# Mutating a minibinder against an HPt domain-containing protein

The target is an HPt domain-containing protein from unclassified Candidatus Omnitrophota: MSNDIIDLKEVLERVQDDQELFFELLEIFQEDYAEKRKLLDGLVAQKDFEQLRNIAHSLKGASSNISAKKIYAYFAQLEKVSEEKEGGQIPAILANIDEQYAALQNTIEKLKKELKKF

The starting binder has 92 residues: MKKRLRITYNGEEYEIDEVEVFEDEEDEDPFTTVYIRFIRVLRSLRPRGIRIVEINKALDVLDEVLRKGKPGKVKVKLTNGEEAILEFEIEE

In silico complex, binder last:
């Protein structure tokens, strides 16, 4: 399994093995990300570093709640470079975020098949 | 400094203890322990199988309450067509 994408042991301990709650947290994250990701490209083009930082901070917290540590690190990186107004790094960071989110989506689908049965 | 979050759901009150409120939000994440606890409270308040439509709208209001320390209120719809009012307040 992709333990690198979600620290499953940590998040299941946090929700006290409540798998229904765990999947609800995953759905909440997916909806939040989908909504906020749409805003990022425009904000980069506008050099709106304040809003970029705010969104990055929010998504960082949301990813922590589901123990998605790799994408968390990229949101933290986005937050930091936005605070520093280092816009040149942001396109590469967003590409990494997109890659990690695709991996996260695949992991979620696998978990739905494996945990729902057991 | 730790405080309490009072949640009112259609007139019934619930509390979440040990909530951190940050007036300067740039360096800290106020959601690290409250988020899951809030979702658990919401599950206990709803009939089985009933969910809040667009729950992230309520979470955004809660995030603002935690970041600014000011009360917040949001009306949400449930999947059964009913509406609920969530009120958030930080207590000393």
């Amino acid at each position: 399994m992709s333990n690198d994408i979600i620290d499953l042991k940590e998040v299941l301990e946090r929700v006290q093995d409540d798998q229904e709650l765990f999947f609800e947290l995953l759905e909440i994250f997916q909806e939040d990300y989908a909504e906020k990701r749409k805003l990022l490209d425009g904000l980069v083009a506008q050099k709106d570093f304040e809003q970029l930082r705010n969104i990055a901070h929010s998504l960082k917290g949301a990813s922590s709640n589901i123990s998605a540590k790799k994408i968390y690190a990229y949101f933290a990186q986005l937050e930091k470079v936005s605070e520093e107004k280092e816009g040149g790094q942001i396109p590469a960071i967003l590409a990494n975020i997109d890659e990690q989110y695709a991996a996260l989506q695949n992991t979620i689908e696998k978990l739905k098949k494996e945990l729902k049965k057991f | 400094m730790k405080k309490r979050l009072r949640i009112t759901y259609n007139g019934e009150e619930y509390e979440i203890d040990e909530v951190e409120v940050f007036e300067d939000e740039e360096d800290e994440d106020p959601f690290t322990t409250v988020y899951i606890r809030f979702i658990r409270v919401l599950r206990s308040l709803r009939p089985r199988g009933i969910r809040i439509v667009e729950i992230n709208k309520a979470l955004d209001v809660l995030d603002e309450v935690l970041r600014k320390g000011k009360p917040g209120k949001v009306k949400v719809k449930l999947t059964n067509g009913e509406e609920a009012i969530l009120e958030f307040e930080i207590e000393e």

The site is mostly helical. Target residues V15, L21, L25 and I28 form a hydrophobic patch, bordered by acidic D18, E20, E24, E27, E31 and D32. The binder faces it with two helices. All structures and binding outcomes here come from computation, not measurement.

## D27E, I36W and R43W

This variant changes binder D to E at position 27, I to W at 36 and R to W at 43. D27 has no steady contact, I36 touches target R14, V15 and L25, and R43 forms salt bridges with target D18 and E20.

Predicted binding is reduced, and no reliable pose emerges. Crowding by tryptophan or the lost positive charge could be responsible.

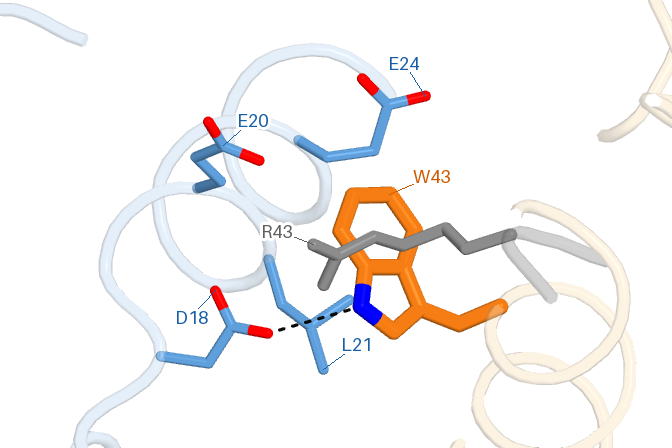
Binder R43W near target D18, E20, L21 and E24, with the old side chain gray, the new one orange and target residues blue. Dashes in these pictures mark polar contacts in a single prediction; the discussion ignores those that don't recur across predictions.

## I39Q, R43Y and R51M

Binder I becomes Q at position 39, R becomes Y at 43 and R becomes M at 51. I39 rests on target L21 and I28, R43 pairs with target D18 and E20, and R51 with target E27.

The set is predicted to be very harmful, leaving the pose uncertain. It plausibly weakens both hydrophobic packing and charge pairing.

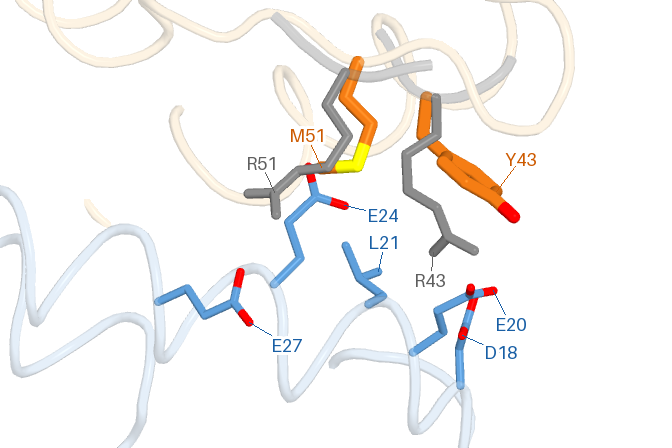
Binder R43Y and R51M, overlaid on the earlier pose, near target D18, E20, L21, E24 and E27.

## K73S

The mutation is K to S at position 73, a binder strand residue without steady target contact.

Predicted binding is essentially unchanged. Serine makes no contact either, so the starting design stays.

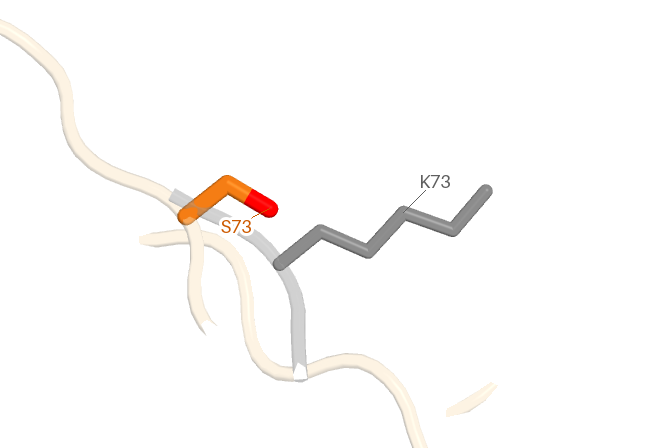
Binder K73S, with no target residue near enough to draw.

## E26D

Next comes E to D at position 26, in a binder loop with no lasting hold on the target.

This is predicted to be harmless but is not kept. Aspartate preserves the charge and also stays unengaged.

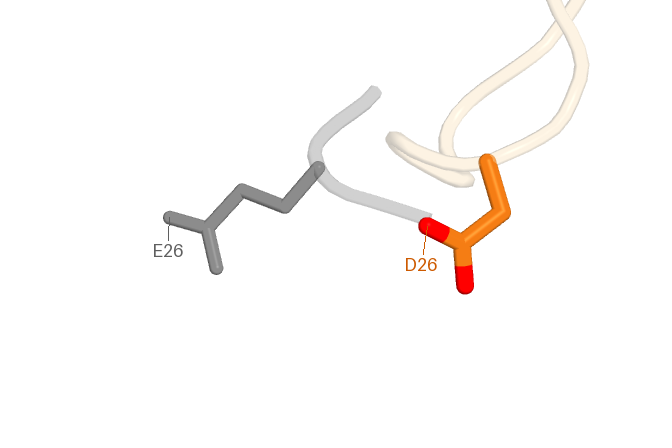
Binder E26D, with the old binder overlaid on the new pose and no target residue nearby.

## R46H

Binder R changes to H at position 46, where the loop arginine forms a salt bridge with target E24.

Predicted binding holds level. Histidine loses the bridge, suggesting that it contributes little.

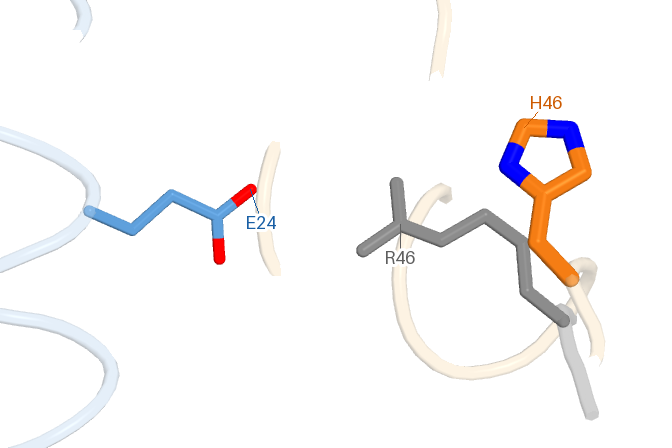
Binder R46H beside target E24.

## M1G, I36A and I39L

The binder takes M to G at position 1, I to A at 36 and I to L at 39. M1 has no steady contact, while the isoleucines cover the target's hydrophobic patch.

Predicted binding falls, with no dependable pose. Alanine may leave a gap, or leucine's different branching may fit poorly.

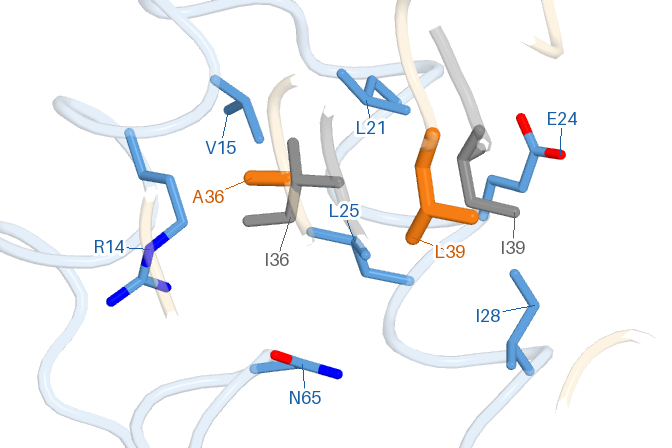
Binder I39L and I36A among target R14, V15, L21, E24, L25, I28 and N65.

## R46Q

Here the mutation is R to Q at position 46, the binder's partner for target E24.

The swap is predicted to be harmless and is set aside. Glutamine also drops the salt bridge, which again looks dispensable.

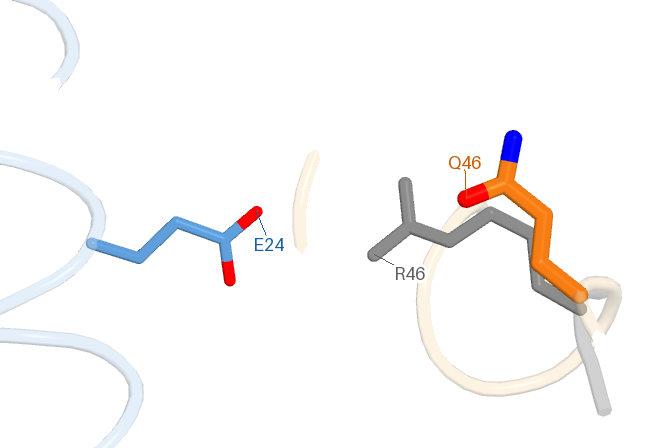
Binder R46Q beside target E24.

## E28S, I39S and N56L

Binder E becomes S at position 28, I becomes S at 39 and N becomes L at 56. E28 has no steady contact, I39 touches target L21 and I28, and N56 hydrogen-bonds to the target I28 backbone.

Predicted binding is sharply reduced and the pose is unresolved. A small polar serine facing the hydrophobic patch is one suspect.

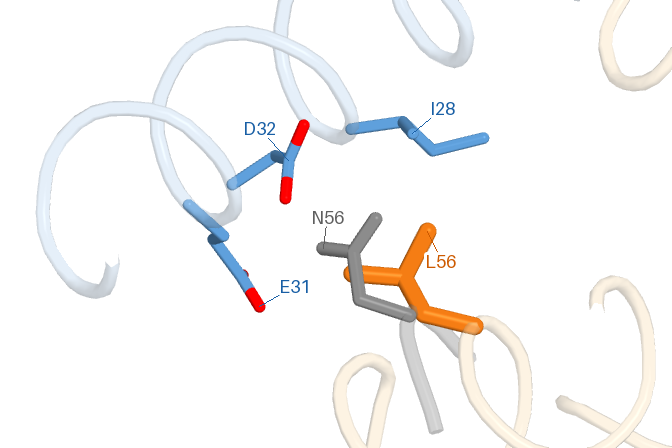
Binder N56L near target I28, E31 and D32.

## R40M

This variant has R to M at position 40. The binder's arginine hydrogen-bonds to the target V15 backbone and touches V15 and L21.

Predicted binding barely moves, so the starting design remains. Methionine keeps only the target L21 contact, which may be enough here.

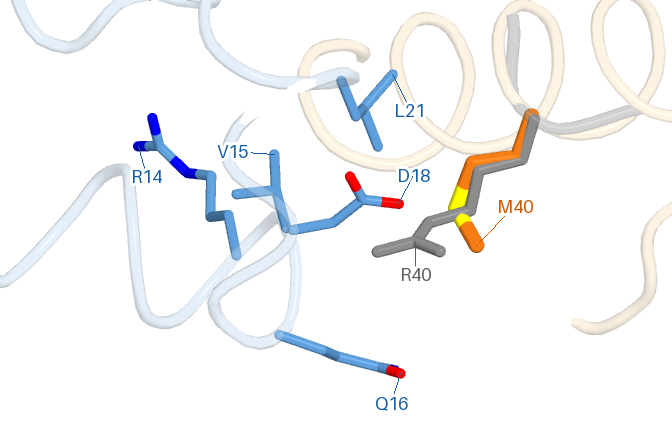
Binder R40M near target R14, V15, Q16, D18 and L21.

## E25A, I39K and R67F

The binder mutations are E to A at position 25, I to K at 39 and R to F at 67. E25 has no steady contact, I39 sits on the hydrophobic patch, and R67 hydrogen-bonds to target H57.

Together they are predicted to be very harmful, and the binder cannot be placed reliably. Burying lysine's charge among hydrophobic residues is a likely cost.

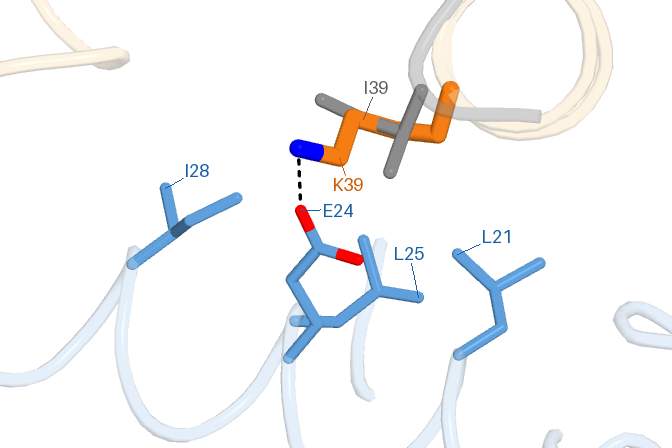
Binder I39K near target L21, E24, L25 and I28.

## T8I, E28Q and I52Y

Binder T changes to I at position 8, E to Q at 28 and I to Y at 52. None of the old residues steadily touches the target.

Predicted binding is greatly improved, making this the best design so far. Binder Q28 hydrogen-bonds to target R14 and, through its backbone, to Y72. Binder I8 and Y52 make no steady contact, but binder D60 and D63 gain hydrogen bonds to target S58 and H57. The added bonds may explain the gain, though no mutation can be credited alone.

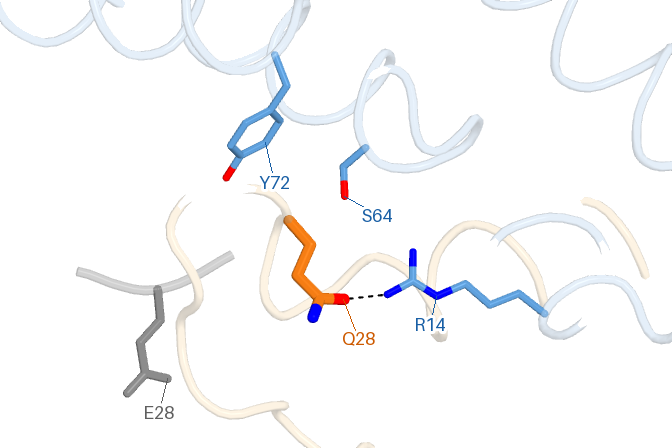
Binder E28Q near target R14, S64 and Y72, with the old binder overlaid on the new pose.

## N56A

On that design, N becomes A at position 56. The binder's asparagine hydrogen-bonds to the target I28 backbone and touches D32.

The mutation is predicted to be helpful and is carried forward. Alanine still touches target D32, and binder Y52 now lies against target E27, I28 and E31. The smaller, helix-friendly residue probably lets the tyrosine settle in.

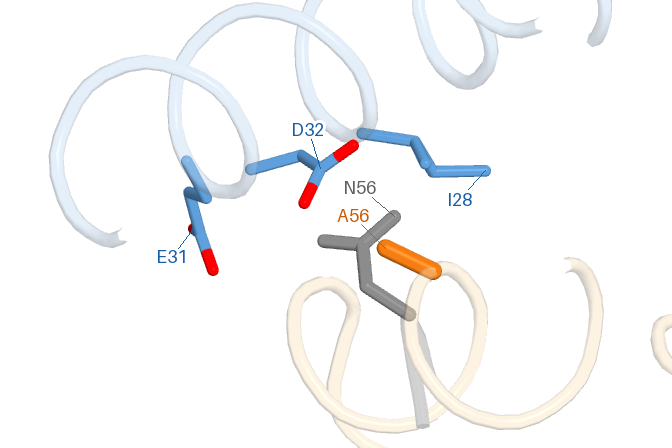
Binder N56A near target I28, E31 and D32.

## E26D, I39V and R48P

The binder takes E to D at position 26, I to V at 39 and R to P at 48. E26 grazes target Y72, I39 now touches target L25 and I28, and R48 has no steady contact.

Predicted binding is improved, and all three are kept. Binder V39 reaches target L21 as well as L25 and I28, while D26 and P48 make no steady contact. Valine may fit more snugly, or proline may stiffen its loop. Binder Q28 loses its bond to target R14, so that bond seems optional.

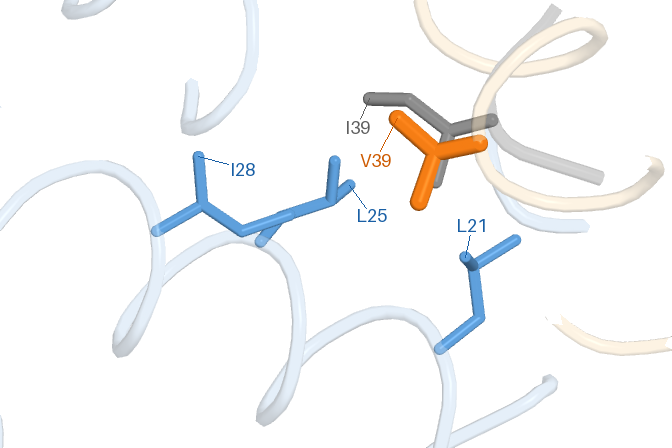
Binder I39V against target L21, L25 and I28.

## Y35F, I36A and Y52Q

Binder Y becomes F at position 35, I becomes A at 36 and Y becomes Q at 52. Y35 touches target N65, I36 meets target R14 and L25, and Y52 spans target E24, E27, I28 and E31.

Predicted binding drops steeply. Binder F35 keeps its contact, but A36 touches only target L21, and Q52 only target E31, with a hydrogen bond. Lost packing is the likely cause.

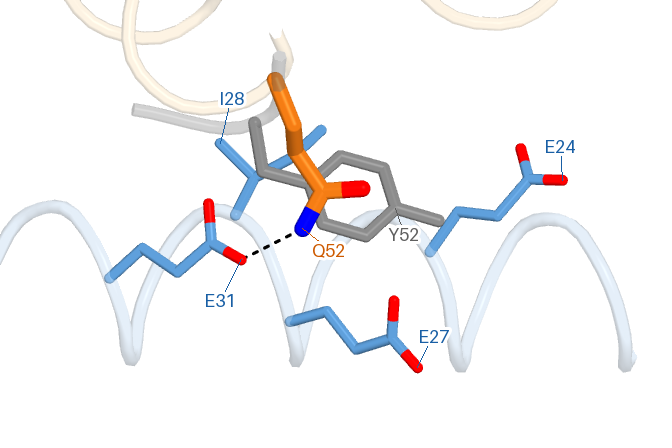
Binder Y52Q near target E24, E27, I28 and E31.

## V53R

The mutation is V to R at position 53. The binder's valine touches target E35, and its backbone hydrogen-bonds to target E31.

Predicted binding is about the same, so valine stays. Arginine keeps the backbone bond and adds a salt bridge to target E35, perhaps too exposed to water to count.

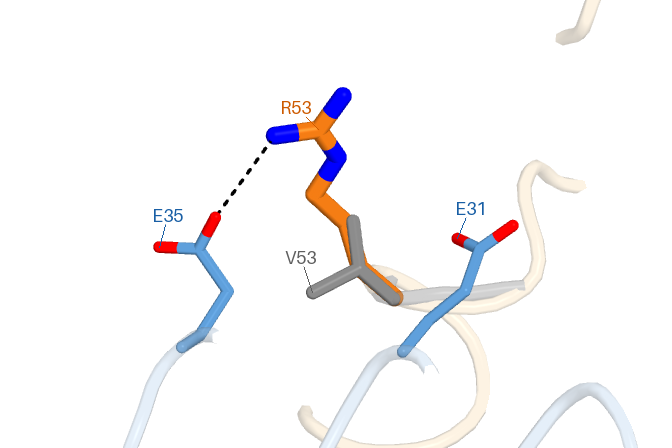
Binder V53R near target E31 and E35.

## R40Q, R43H and D60Q

Binder R changes to Q at position 40, R to H at 43 and D to Q at 60. All form salt bridges: R40 with target D18, R43 with target D18, E20 and E24, and D60 with target K36.

The combination is predicted to be very harmful. Binder Q40 merely touches target L21, while H43 and Q60 hydrogen-bond to target E24 and K36, respectively. Neutral contacts apparently cannot replace all those charge pairs.

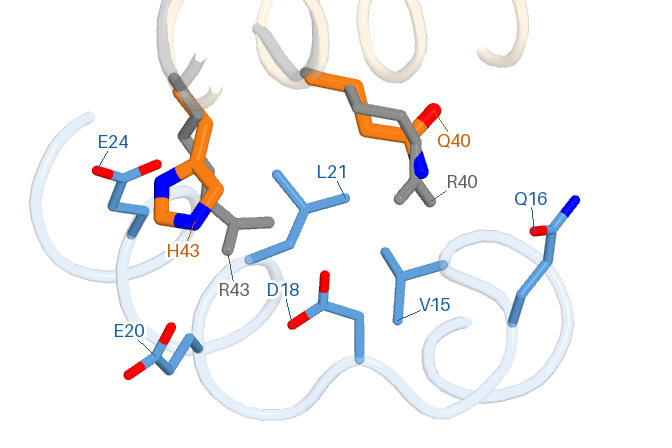
Binder R43H and R40Q near target V15, Q16, D18, E20, L21 and E24.

## T32S, V39S and R43M

This variant changes binder T to S at position 32, V to S at 39 and R to M at 43. T32 touches target R14 and hydrogen-bonds to S64, V39 covers the hydrophobic patch, and R43 engages its acidic border.

Predicted binding is much reduced, without a trustworthy pose. Packing and charge pairing probably suffer together.

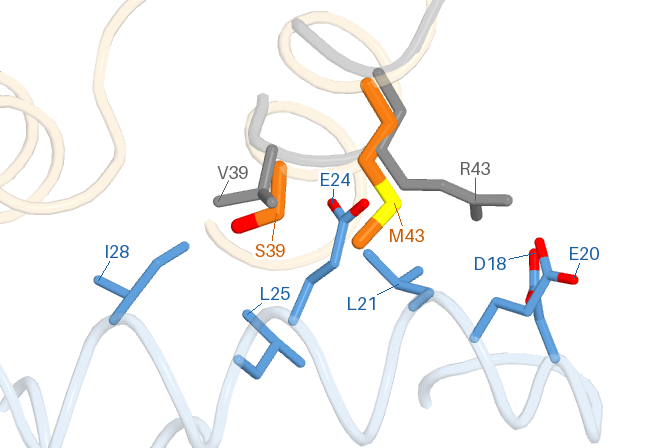
Binder R43M and V39S, overlaid on the earlier pose, near target D18, E20, L21, E24, L25 and I28.

## D29S, R43Q and D60K

Binder D becomes S at position 29, R becomes Q at 43 and D becomes K at 60. D29 touches target S64, R43 pairs with the acidic border, and D60 with target K36.

Predicted binding falls heavily and the pose is uncertain. Glutamine cannot form salt bridges, and lysine may repel target K36.

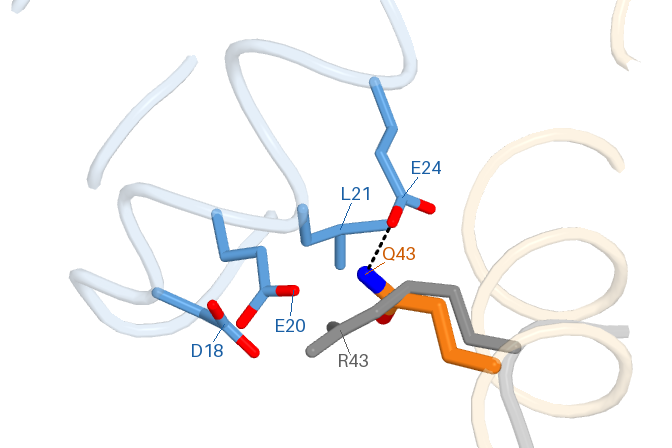
Binder R43Q near target D18, E20, L21 and E24.

## I36L, R40F and R43Q

The binder takes I to L at position 36, R to F at 40 and R to Q at 43. I36 touches target R14 and L25, and both arginines pair with target acids.

These mutations are predicted to be harmful. Binder L36 adds contact with target N65, F40 rests on target L21, and Q43 hydrogen-bonds to target E24. The missing salt bridges likely outweigh that packing.

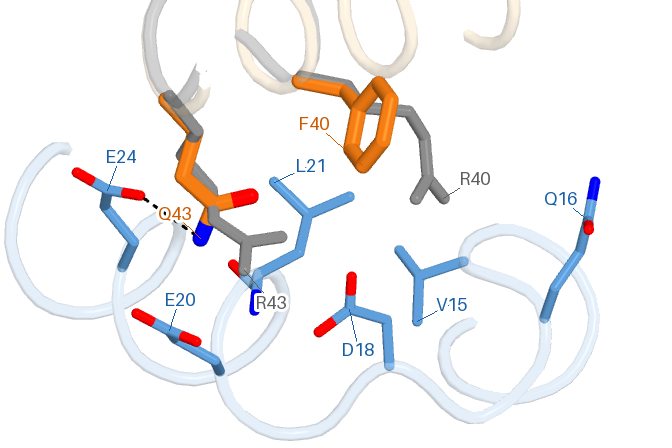
Binder R43Q and R40F near target V15, Q16, D18, E20, L21 and E24.

## What this target wants

The best design overall carries T8I, E26D, E28Q, I39V, R48P, I52Y and N56A: MKKRLRIIYNGEEYEIDEVEVFEDEDDQDPFTTVYIRFVRVLRSLRPPGIRYVEIAKALDVLDEVLRKGKPGKVKVKLTNGEEAILEFEIEE

Its predicted binding is greatly improved over the start, with a confidently modelled interface.

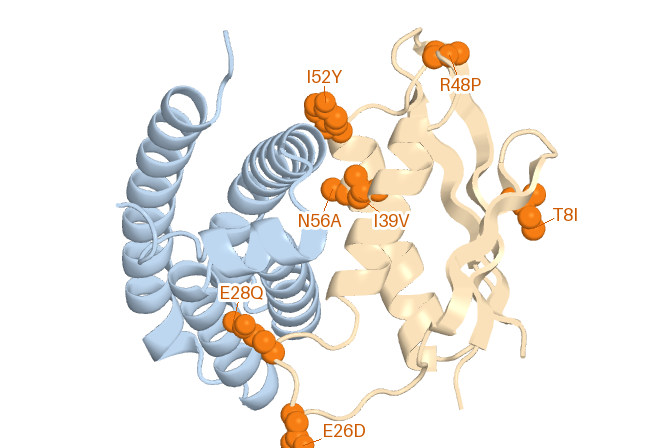
The final complex, with the target pale blue, the binder pale orange and mutated side chains as orange spheres.

The predictions favor branched hydrophobic residues on the target's L21, L25 and I28 patch: isoleucine at binder position 36 and valine or isoleucine at 39. On the second helix, they favor tyrosine at 52 with a small alanine at 56, the only mutation predicted to help when made alone.

Around that core, they favor arginine at binder position 43, facing target D18, E20 and E24, and aspartate at 60, facing target K36. Binder positions 46 and 53 tolerate the swaps tried, as does 40 in the starting design.

Avoid polar residues at binder position 39, alanine at 36, and losing the charge at 43 or 60. Every variant with such a change has reduced predicted binding, though each also carries other mutations, so the individual blame remains an inference.